# Side-chain swaps in a nanobody modelled against a Fur-family zinc uptake regulator

An isoleucine on a β-strand, offering a binder both a hydrophobic side chain and backbone hydrogen bonding, marks this site on the Fur-family zinc uptake regulator of Propionispora vibrioides. All structures and outcomes here were computed, with verdicts drawn from modelled complexes rather than experiments.

Target sequence: MNEIIAFLRKKDYRITVQRKAILESLVTCGQFFSAQQVFDNVKRTYQDISFDTIYRNLNLFSAFGLLQQIHLPKGDGSVFEITEEPHPHLICLRCGKIQCVDNTLVDLTVINEALWPGFTICRYSLEFYGYCSECRDAQRLSEERKETNVCI

Starting nanobody: QVQLQESGGGLVQAGGSLRVSCAASGRTRGRYIMAWFRQAPGKEREFLAAMFLDILAKYGDSVRGRFTISRDYAKNSVDLQLDGLRPEDTAVYYCAAGPSFGGLLNPENVKYWGQGTQVTVSS

Predicted structure:
Amino acid sequence: MNEIIAFLRKKDYRITVQRKAILESLVTCGQFFSAQQVFDNVKRTYQDISFDTIYRNLNLFSAFGLLQQIHLPKGDGSVFEITEEPHPHLICLRCGKIQCVDNTLVDLTVINEALWPGFTICRYSLEFYGYCSECRDAQRLSEERKETNVCI
Amino acid sequence: QVQLQESGGGLVQAGGSLRVSCAASGRTRGRYIMAWFRQAPGKEREFLAAMFLDILAKYGDSVRGRFTISRDYAKNSVDLQLDGLRPEDTAVYYCAAGPSFGGLLNPENVKYWGQGTQVTVSS
Repeated sequence: MNEIIAFLRKKDYRITVQRKAILESLVTCGQFFSAQQVFDNVKRTYQDISFDTIYRNLNLFSAFGLLQQIHLPKGDGSVFEITEEPHPHLICLRCGKIQCVDNTLVDLTVINEALWPGFTICRYSLEFYGYCSECRDAQRLSEERKETNVCI
Repeated sequence: QVQLQESGGGLVQAGGSLRVSCAASGRTRGRYIMAWFRQAPGKEREFLAAMFLDILAKYGDSVRGRFTISRDYAKNSVDLQLDGLRPEDTAVYYCAAGPSFGGLLNPENVKYWGQGTQVTVSS
């Protein structure tokens, strides 16, 4: 918090009671959470808070690199994860299970260094969509006589 | 290639206190989020606490109110203050690191484990 507070003060942002409440609510949301979940939690204490205020603060925290936004398939919107370092995710198209991928599998120094000299990369989002082992196995059992297409 | 080193374990009488510390070293692209677990003989590893920066902390139910996690930026360490210790708190205490604050509740999401430090609470 002191590093976040110092950074926000340098950017002329106030640490309001509302912003502090939003930060504290993130502890109760689990690993992956939506803006709606944060809104519902904070609204119990701050009934006049708007969803837009929640969303703007989550975007601010994402811009600082404190949250990673994860884009869900099929227009289901996004969830967020508290992390200091962005990393890829696997998302099951059937059950929605989200798994973290170690970012050592992605060499960002190659991307930053060589390919776009006129562009500064601040953050990325990389999602892989497929089927977890449970959903893949359940599909094979229900379709016992059908060939299953191999994803990529 | 992150190495985690615990210190501060030992023997203490029931009702006493200890402070365990975890320092992270090695190459990393950024900072992993650090947490504490423990494992008593014959039991599964149990989540105790995780710390995001110096202000967001999450605690396991069994230790809430007695244990306090904190970050020491000067030492680049995450410490766990163990107060009101009971014989049931006897365990190996492990430092853990991983990419996700909420994910560290599950030991399977831990990327790096420390070697552990023994805490023994006598009656």

Residues are numbered sequentially along each chain, not by an antibody scheme. The isoleucine, target I82, initially met binder F52 in CDR2 and F101 in CDR3. Nearby, binder L53 and L56 rested on the helical target residues I4 and V27, and framework R71 paired with target E84. Each round altered the working design, meaning the best so far, and was compared with it.

## Round 1: R29N/K111Q

R29N/K111Q underperformed in silico and was dropped. In CDR1, R29 had formed a salt bridge with target D107 and a hydrogen bond to the N103 backbone; in CDR3, K111 had paired with target D102. The neutral amides only grazed the target, and binder K58 lost its hydrogen bond to the target V27 backbone. Lost charge pairing probably mattered, though neither swap was isolated.

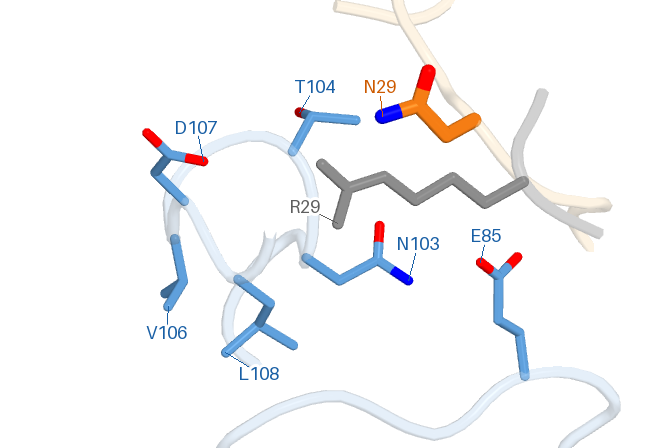
R29N near target N103 and D107, with the old side chain gray, the new one orange and target residues blue. The close-ups each come from a single predicted structure, whose polar contacts are dashed; the text counts only contacts that most of the models share.

## Round 2: D54Y

D54Y was predicted to be strongly deleterious and was discarded. The CDR2 aspartate had only brushed target N2, and the variant could not be placed reliably. Tyrosine may be too bulky beside the target's N-terminus, but so faint an original contact explains little.

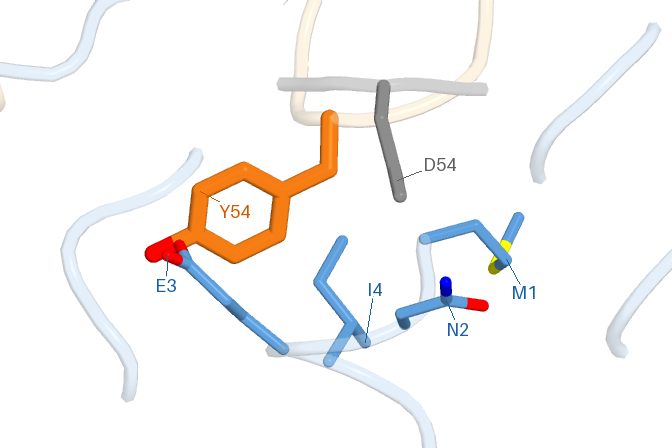
D54Y overlaid on the earlier pose, near target M1, N2, E3 and I4.

## Round 3: F52L

Predicted binding was reduced by F52L, so the phenylalanine stayed. Its ring had lain against target L66, I82 and E84, whereas the leucine variant had no dependable pose. Leucine is also hydrophobic, which suggests that the ring's breadth mattered.

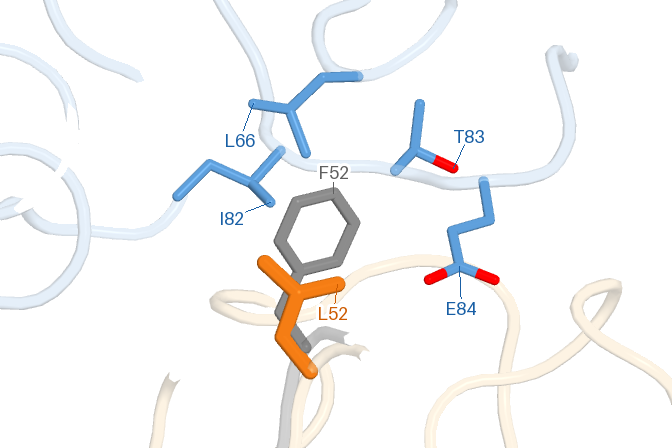
F52L beside target L66, I82, T83 and E84.

## Round 4: L53S

L53S was strongly disfavored by the calculation and was rejected. The CDR2 leucine had covered target I4, and with serine the placement became uncertain. A small hydroxyl side chain probably could not replace that nonpolar contact.

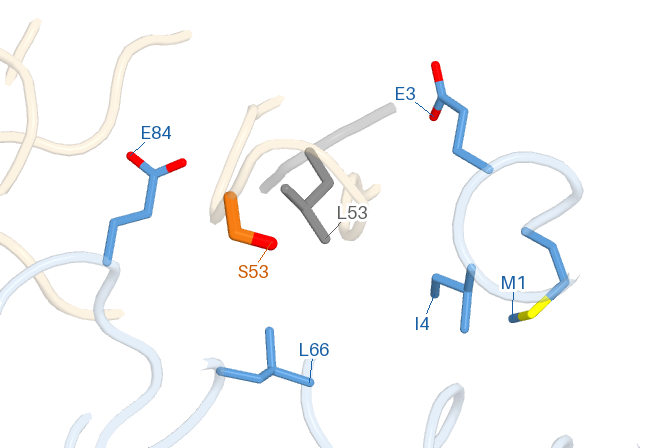
L53S near target I4 and L66.

## Round 5: G103D

The G103D variant was predicted to bind far worse and was set aside. This CDR3 glycine had made only glancing contact with target Q31, and no clear binding mode emerged with aspartate. The loop may need glycine's flexibility or lack room for a carboxylate.

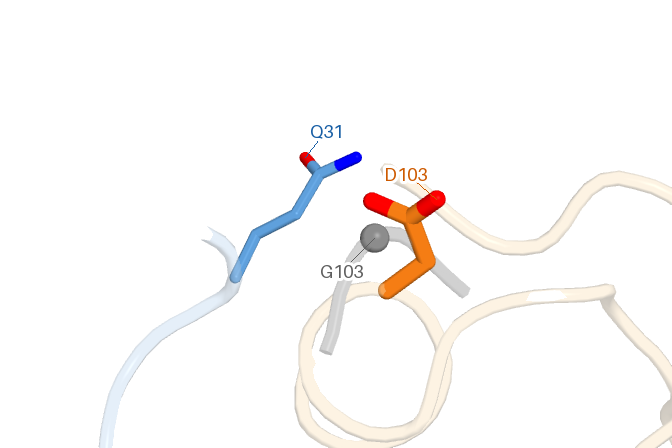
G103D next to target Q31.

## Round 6: R29Y/D54T

R29Y/D54T was predicted to be deleterious and was not kept. Y29 had no consistent partner in place of target N103 and D107, while T54 skimmed target E3 instead of N2. Binder R31 gained packing and a salt bridge with target E85, but binder S100 lost its hydrogen bond to Q31. Removal of R29, shared with round 1, was a plausible but unproven cause.

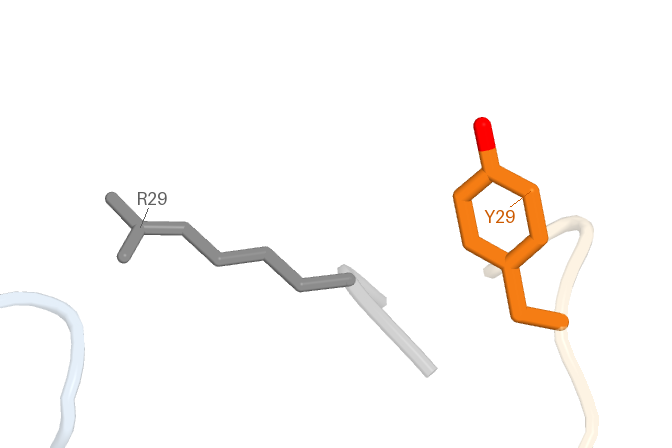
R29Y with the old binder overlaid on the new pose and no target residue near enough to draw.

## Round 7: L53N

L53N underperformed by a wide margin in silico, and leucine was retained. Its contact with target I4 gave way to an unresolved pose. Asparagine is close to leucine in size, so this result and the serine one together pointed to a need for hydrophobicity.

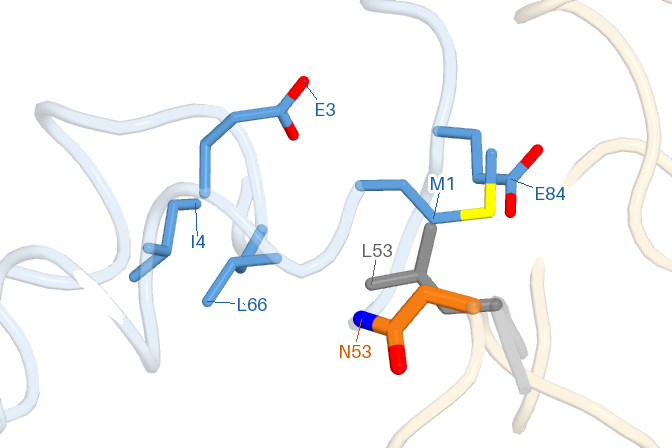
L53N near target E3, I4 and L66.

## Round 8: S100T

Predicted binding fell sharply with S100T, which was discarded. The CDR3 serine had nestled against target Q31 and E81, hydrogen bonding to both; the variant was not convincingly docked. Threonine keeps the hydroxyl, so its added methyl may have crowded the site or strained the loop.

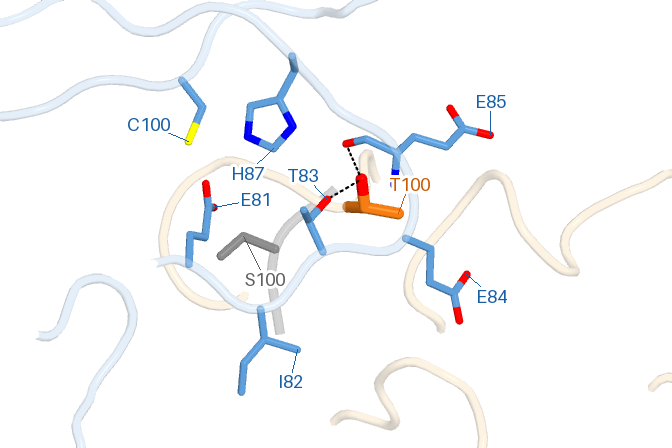
S100T among target E81, I82, T83 and H87.

## Round 9: S100A

S100A was heavily disfavored by the calculation and was dropped. Alanine lacks the hydroxyl needed for side-chain hydrogen bonds to target Q31 and E81, and no trustworthy pose resulted. Taken with round 8, this suggested that the position needs both a hydroxyl and minimal bulk.

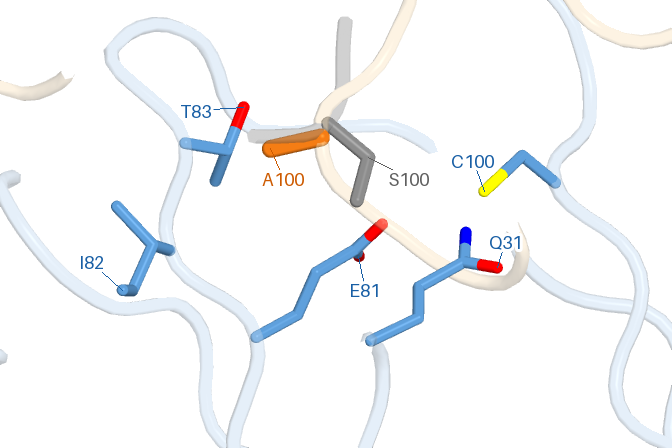
S100A overlaid on the earlier pose, beside target Q31 and E81.

## Round 10: G30T/D54K

G30T/D54K was predicted to bind much worse and was rejected. G30 in CDR1 and D54 had only lightly touched target E85 and N2, respectively, yet the variant's position was indeterminate. The contacts did not account for this, and a stiffer CDR1 could not be distinguished from charge reversal in CDR2 as the cause.

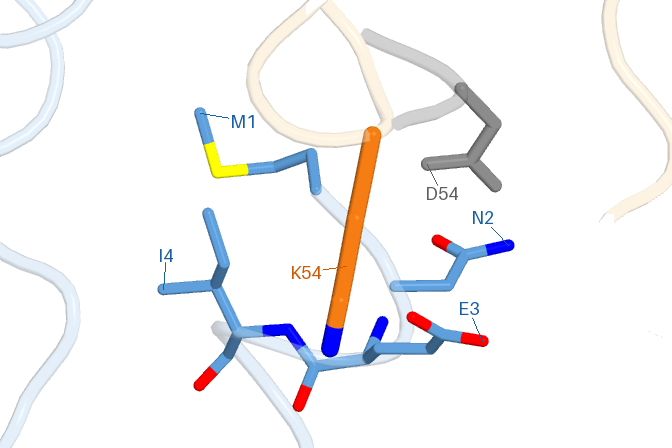
D54K overlaid on the earlier pose, near target M1, N2 and E3.

## Round 11: G102N

G102N outperformed the working design in silico and replaced it. Where the CDR3 glycine had merely grazed target Q31, asparagine hydrogen bonded to the backbone of target L26, C29 and G30 and packed against G30. Its amide appeared well suited to main-chain groups exposed where a helix gives way to a loop, outweighing the loss of the hydrogen bond from binder S100 to Q31.

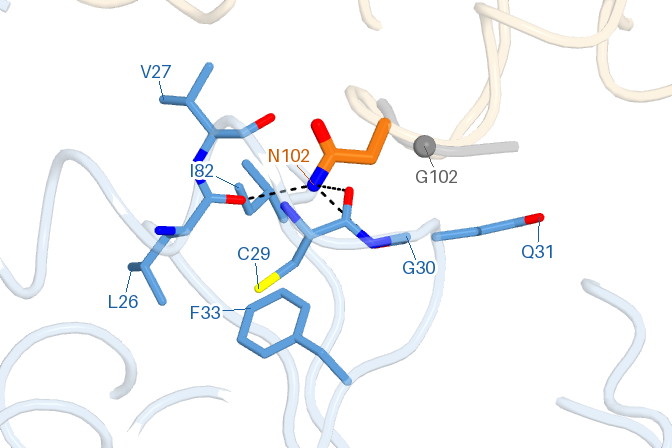
G102N beside target L26, C29, G30 and Q31.

## Round 12: I33K/N102M

Predicted binding was greatly reduced by I33K/N102M, and neither swap was kept. I33 in CDR1 had rested on target E84, and N102 had engaged the backbone of target L26, C29 and G30. The variant yielded no credible pose. Methionine cannot reproduce the amide's hydrogen bonds, and lysine puts charge at a packing position; either could have been responsible.

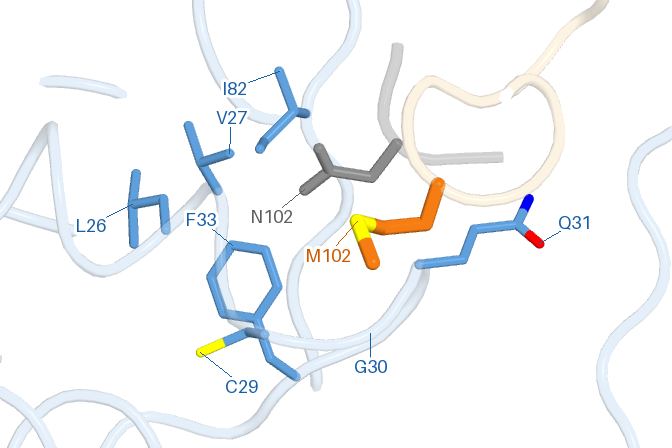
N102M near target L26, C29 and G30.

## Round 13: Y32R/L105I

Y32R/L105I was predicted to be beneficial and became the working design. Y32 in CDR1 had hydrogen bonded to target D102. In a shifted pose, R32 instead bonded to the backbone of target G65 and E84, also engaging E84 through packing and its own main chain. Position 105 in CDR3 made no lasting contact before or after.

Binder I33 and P99 gained backbone hydrogen bonds to E84, and L56 reached target L23. Binder F52 left T83 and E84, and L53 lost a backbone hydrogen bond to E84. Arginine's reach and hydrogen-bond donors suit exposed backbone, but I105 may have helped by shaping its loop, so credit belonged to the pair.

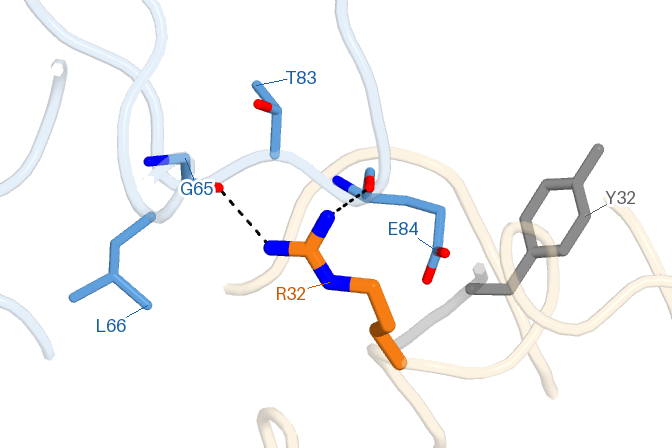
Y32R near target G65, T83 and E84, with the old binder overlaid on the new pose.

## Round 14: I33Y

I33Y was predicted to be highly deleterious and was discarded. Isoleucine had fitted against target T83 and E84, with a backbone hydrogen bond to E84, while the tyrosine variant had no well-defined placement. The larger ring may have pushed the two chains apart.

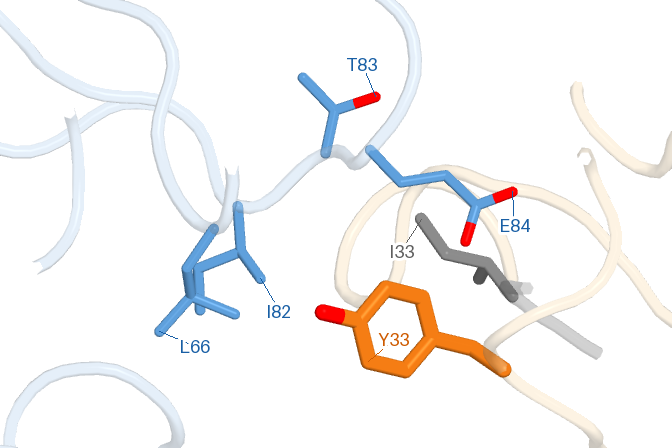
I33Y beside target I82, T83 and E84.

## Round 15: F52L/F101N

The calculation strongly disfavored F52L/F101N, leaving the working design in place. F52 had covered target L66 and I82; F101 had covered V27 and I82 while pairing backbone to backbone with I82. Removing both rings probably undid this hydrophobic core, and no reliable pose remained. F52L had already underperformed alone, so the share due to F101N was unclear.

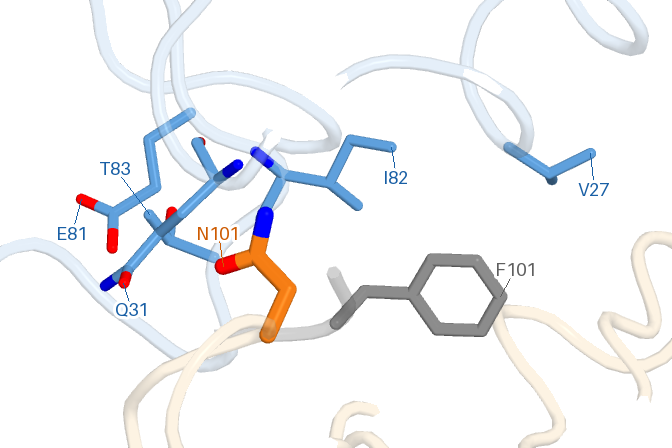
F101N overlaid on the earlier pose, near target V27 and I82.

## Round 16: G98E/F101Y

G98E/F101Y fell far below the working design in silico and was dropped. G98 in CDR3 had just skirted target E84, F101 had sat against V27 and I82, and the variant could not be positioned with confidence. Glutamate may have repelled E84, or the tyrosine hydroxyl may have suited its nonpolar surroundings poorly.

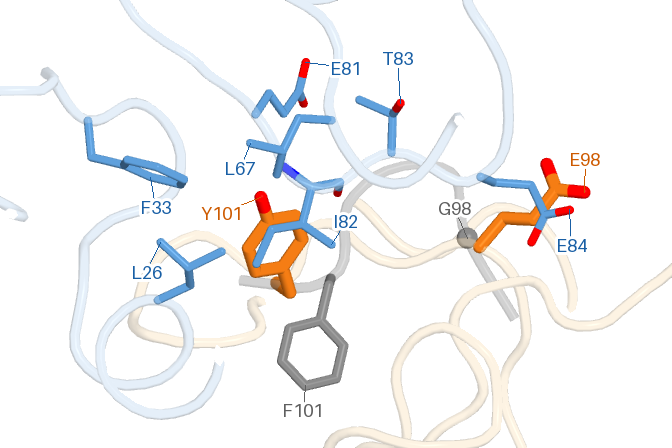
F101Y and G98E overlaid on the earlier pose, near target L26, I82 and E84.

## Round 17: G30V

Predicted binding was improved by G30V, which was carried forward. Glycine's backbone hydrogen bond to target E84 disappeared, and valine found no regular partner. However, neighboring R31 gained packing and a salt bridge with E84, and binder K58 bonded to the target C29 backbone, although F101 lost contact with V27. The benefit seemed indirect, perhaps through a CDR1 conformation that presented R31 better.

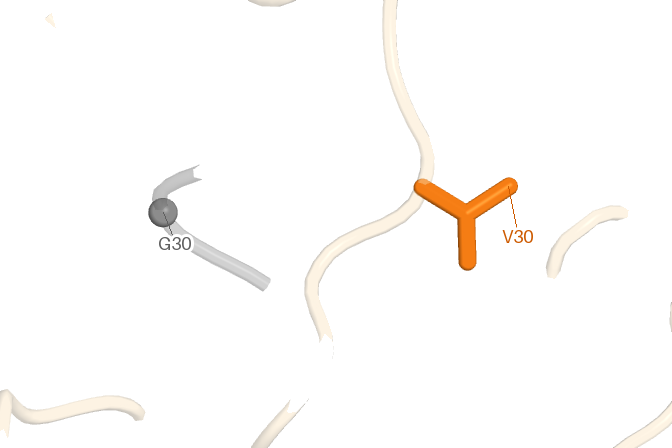
G30V with the old binder overlaid on the new pose and no target residue within drawing range.

## Round 18: R29K

R29K was predicted to be neutral, and arginine was retained. Neither side chain held a persistent target contact. Position 29 no longer had its original partners, which probably explained why exchanging one cation for another mattered little.

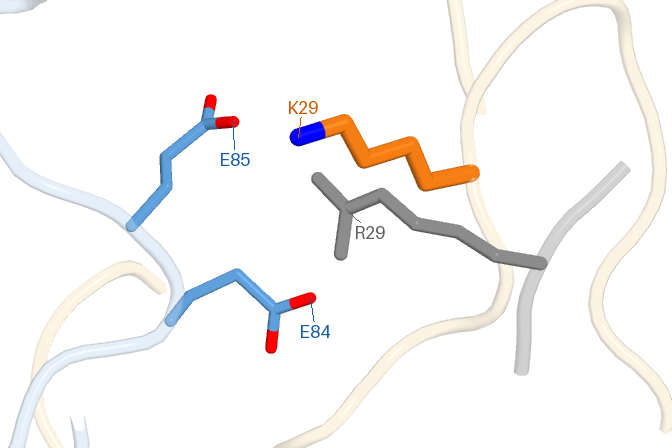
R29K with target E84 and E85.

## The final design and what the target wants

The best design, from round 17, carried G30V/Y32R/G102N/L105I. It was predicted to bind far better than the starting nanobody, with a confidently modelled interface.

Final nanobody: QVQLQESGGGLVQAGGSLRVSCAASGRTRVRRIMAWFRQAPGKEREFLAAMFLDILAKYGDSVRGRFTISRDYAKNSVDLQLDGLRPEDTAVYYCAAGPSFNGLINPENVKYWGQGTQVTVSS

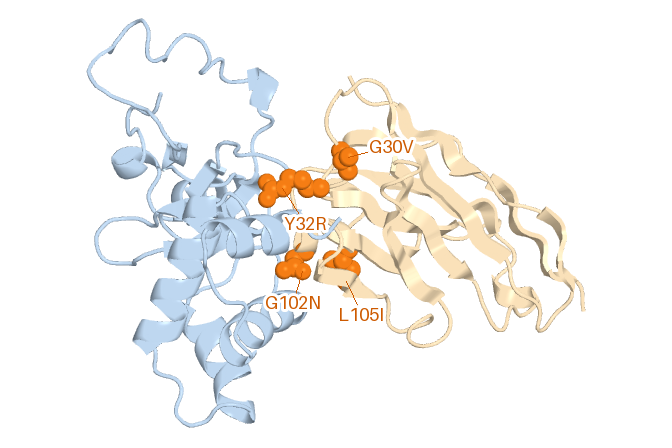
The final complex, with the target pale blue, the binder pale orange and side chains differing from the start as orange spheres.

The predictions favored a hydrophobic center: binder F52 and F101 on target I82, L53 on I4, L56 on V27 and a compact I33 against T83 and E84. At the edge, binder D54 and Y73 met target M1, and I55 met I5.

Around that center, the calculations favored hydrogen bonds to exposed target backbone: F101 to I82, I33 and P99 to E84, the N102 amide to L26, C29 and G30, K58 to V27 and C29, and R32, introduced with I105, to G65, T83 and E84. Acidic target side chains were met by serine at 100 for E81 and by cations, R31 for E84 and K111 for D102, with V30 apparently helping indirectly.

The predictions argued against polar residues at 53, leucine at 52, tyrosine at 33 or 54, aspartate at 103, and either enlarging S100 or removing its hydroxyl. Swaps at 98, 101 and 111, and methionine at 102, were disfavored only in pairs, so they warrant more tentative caution.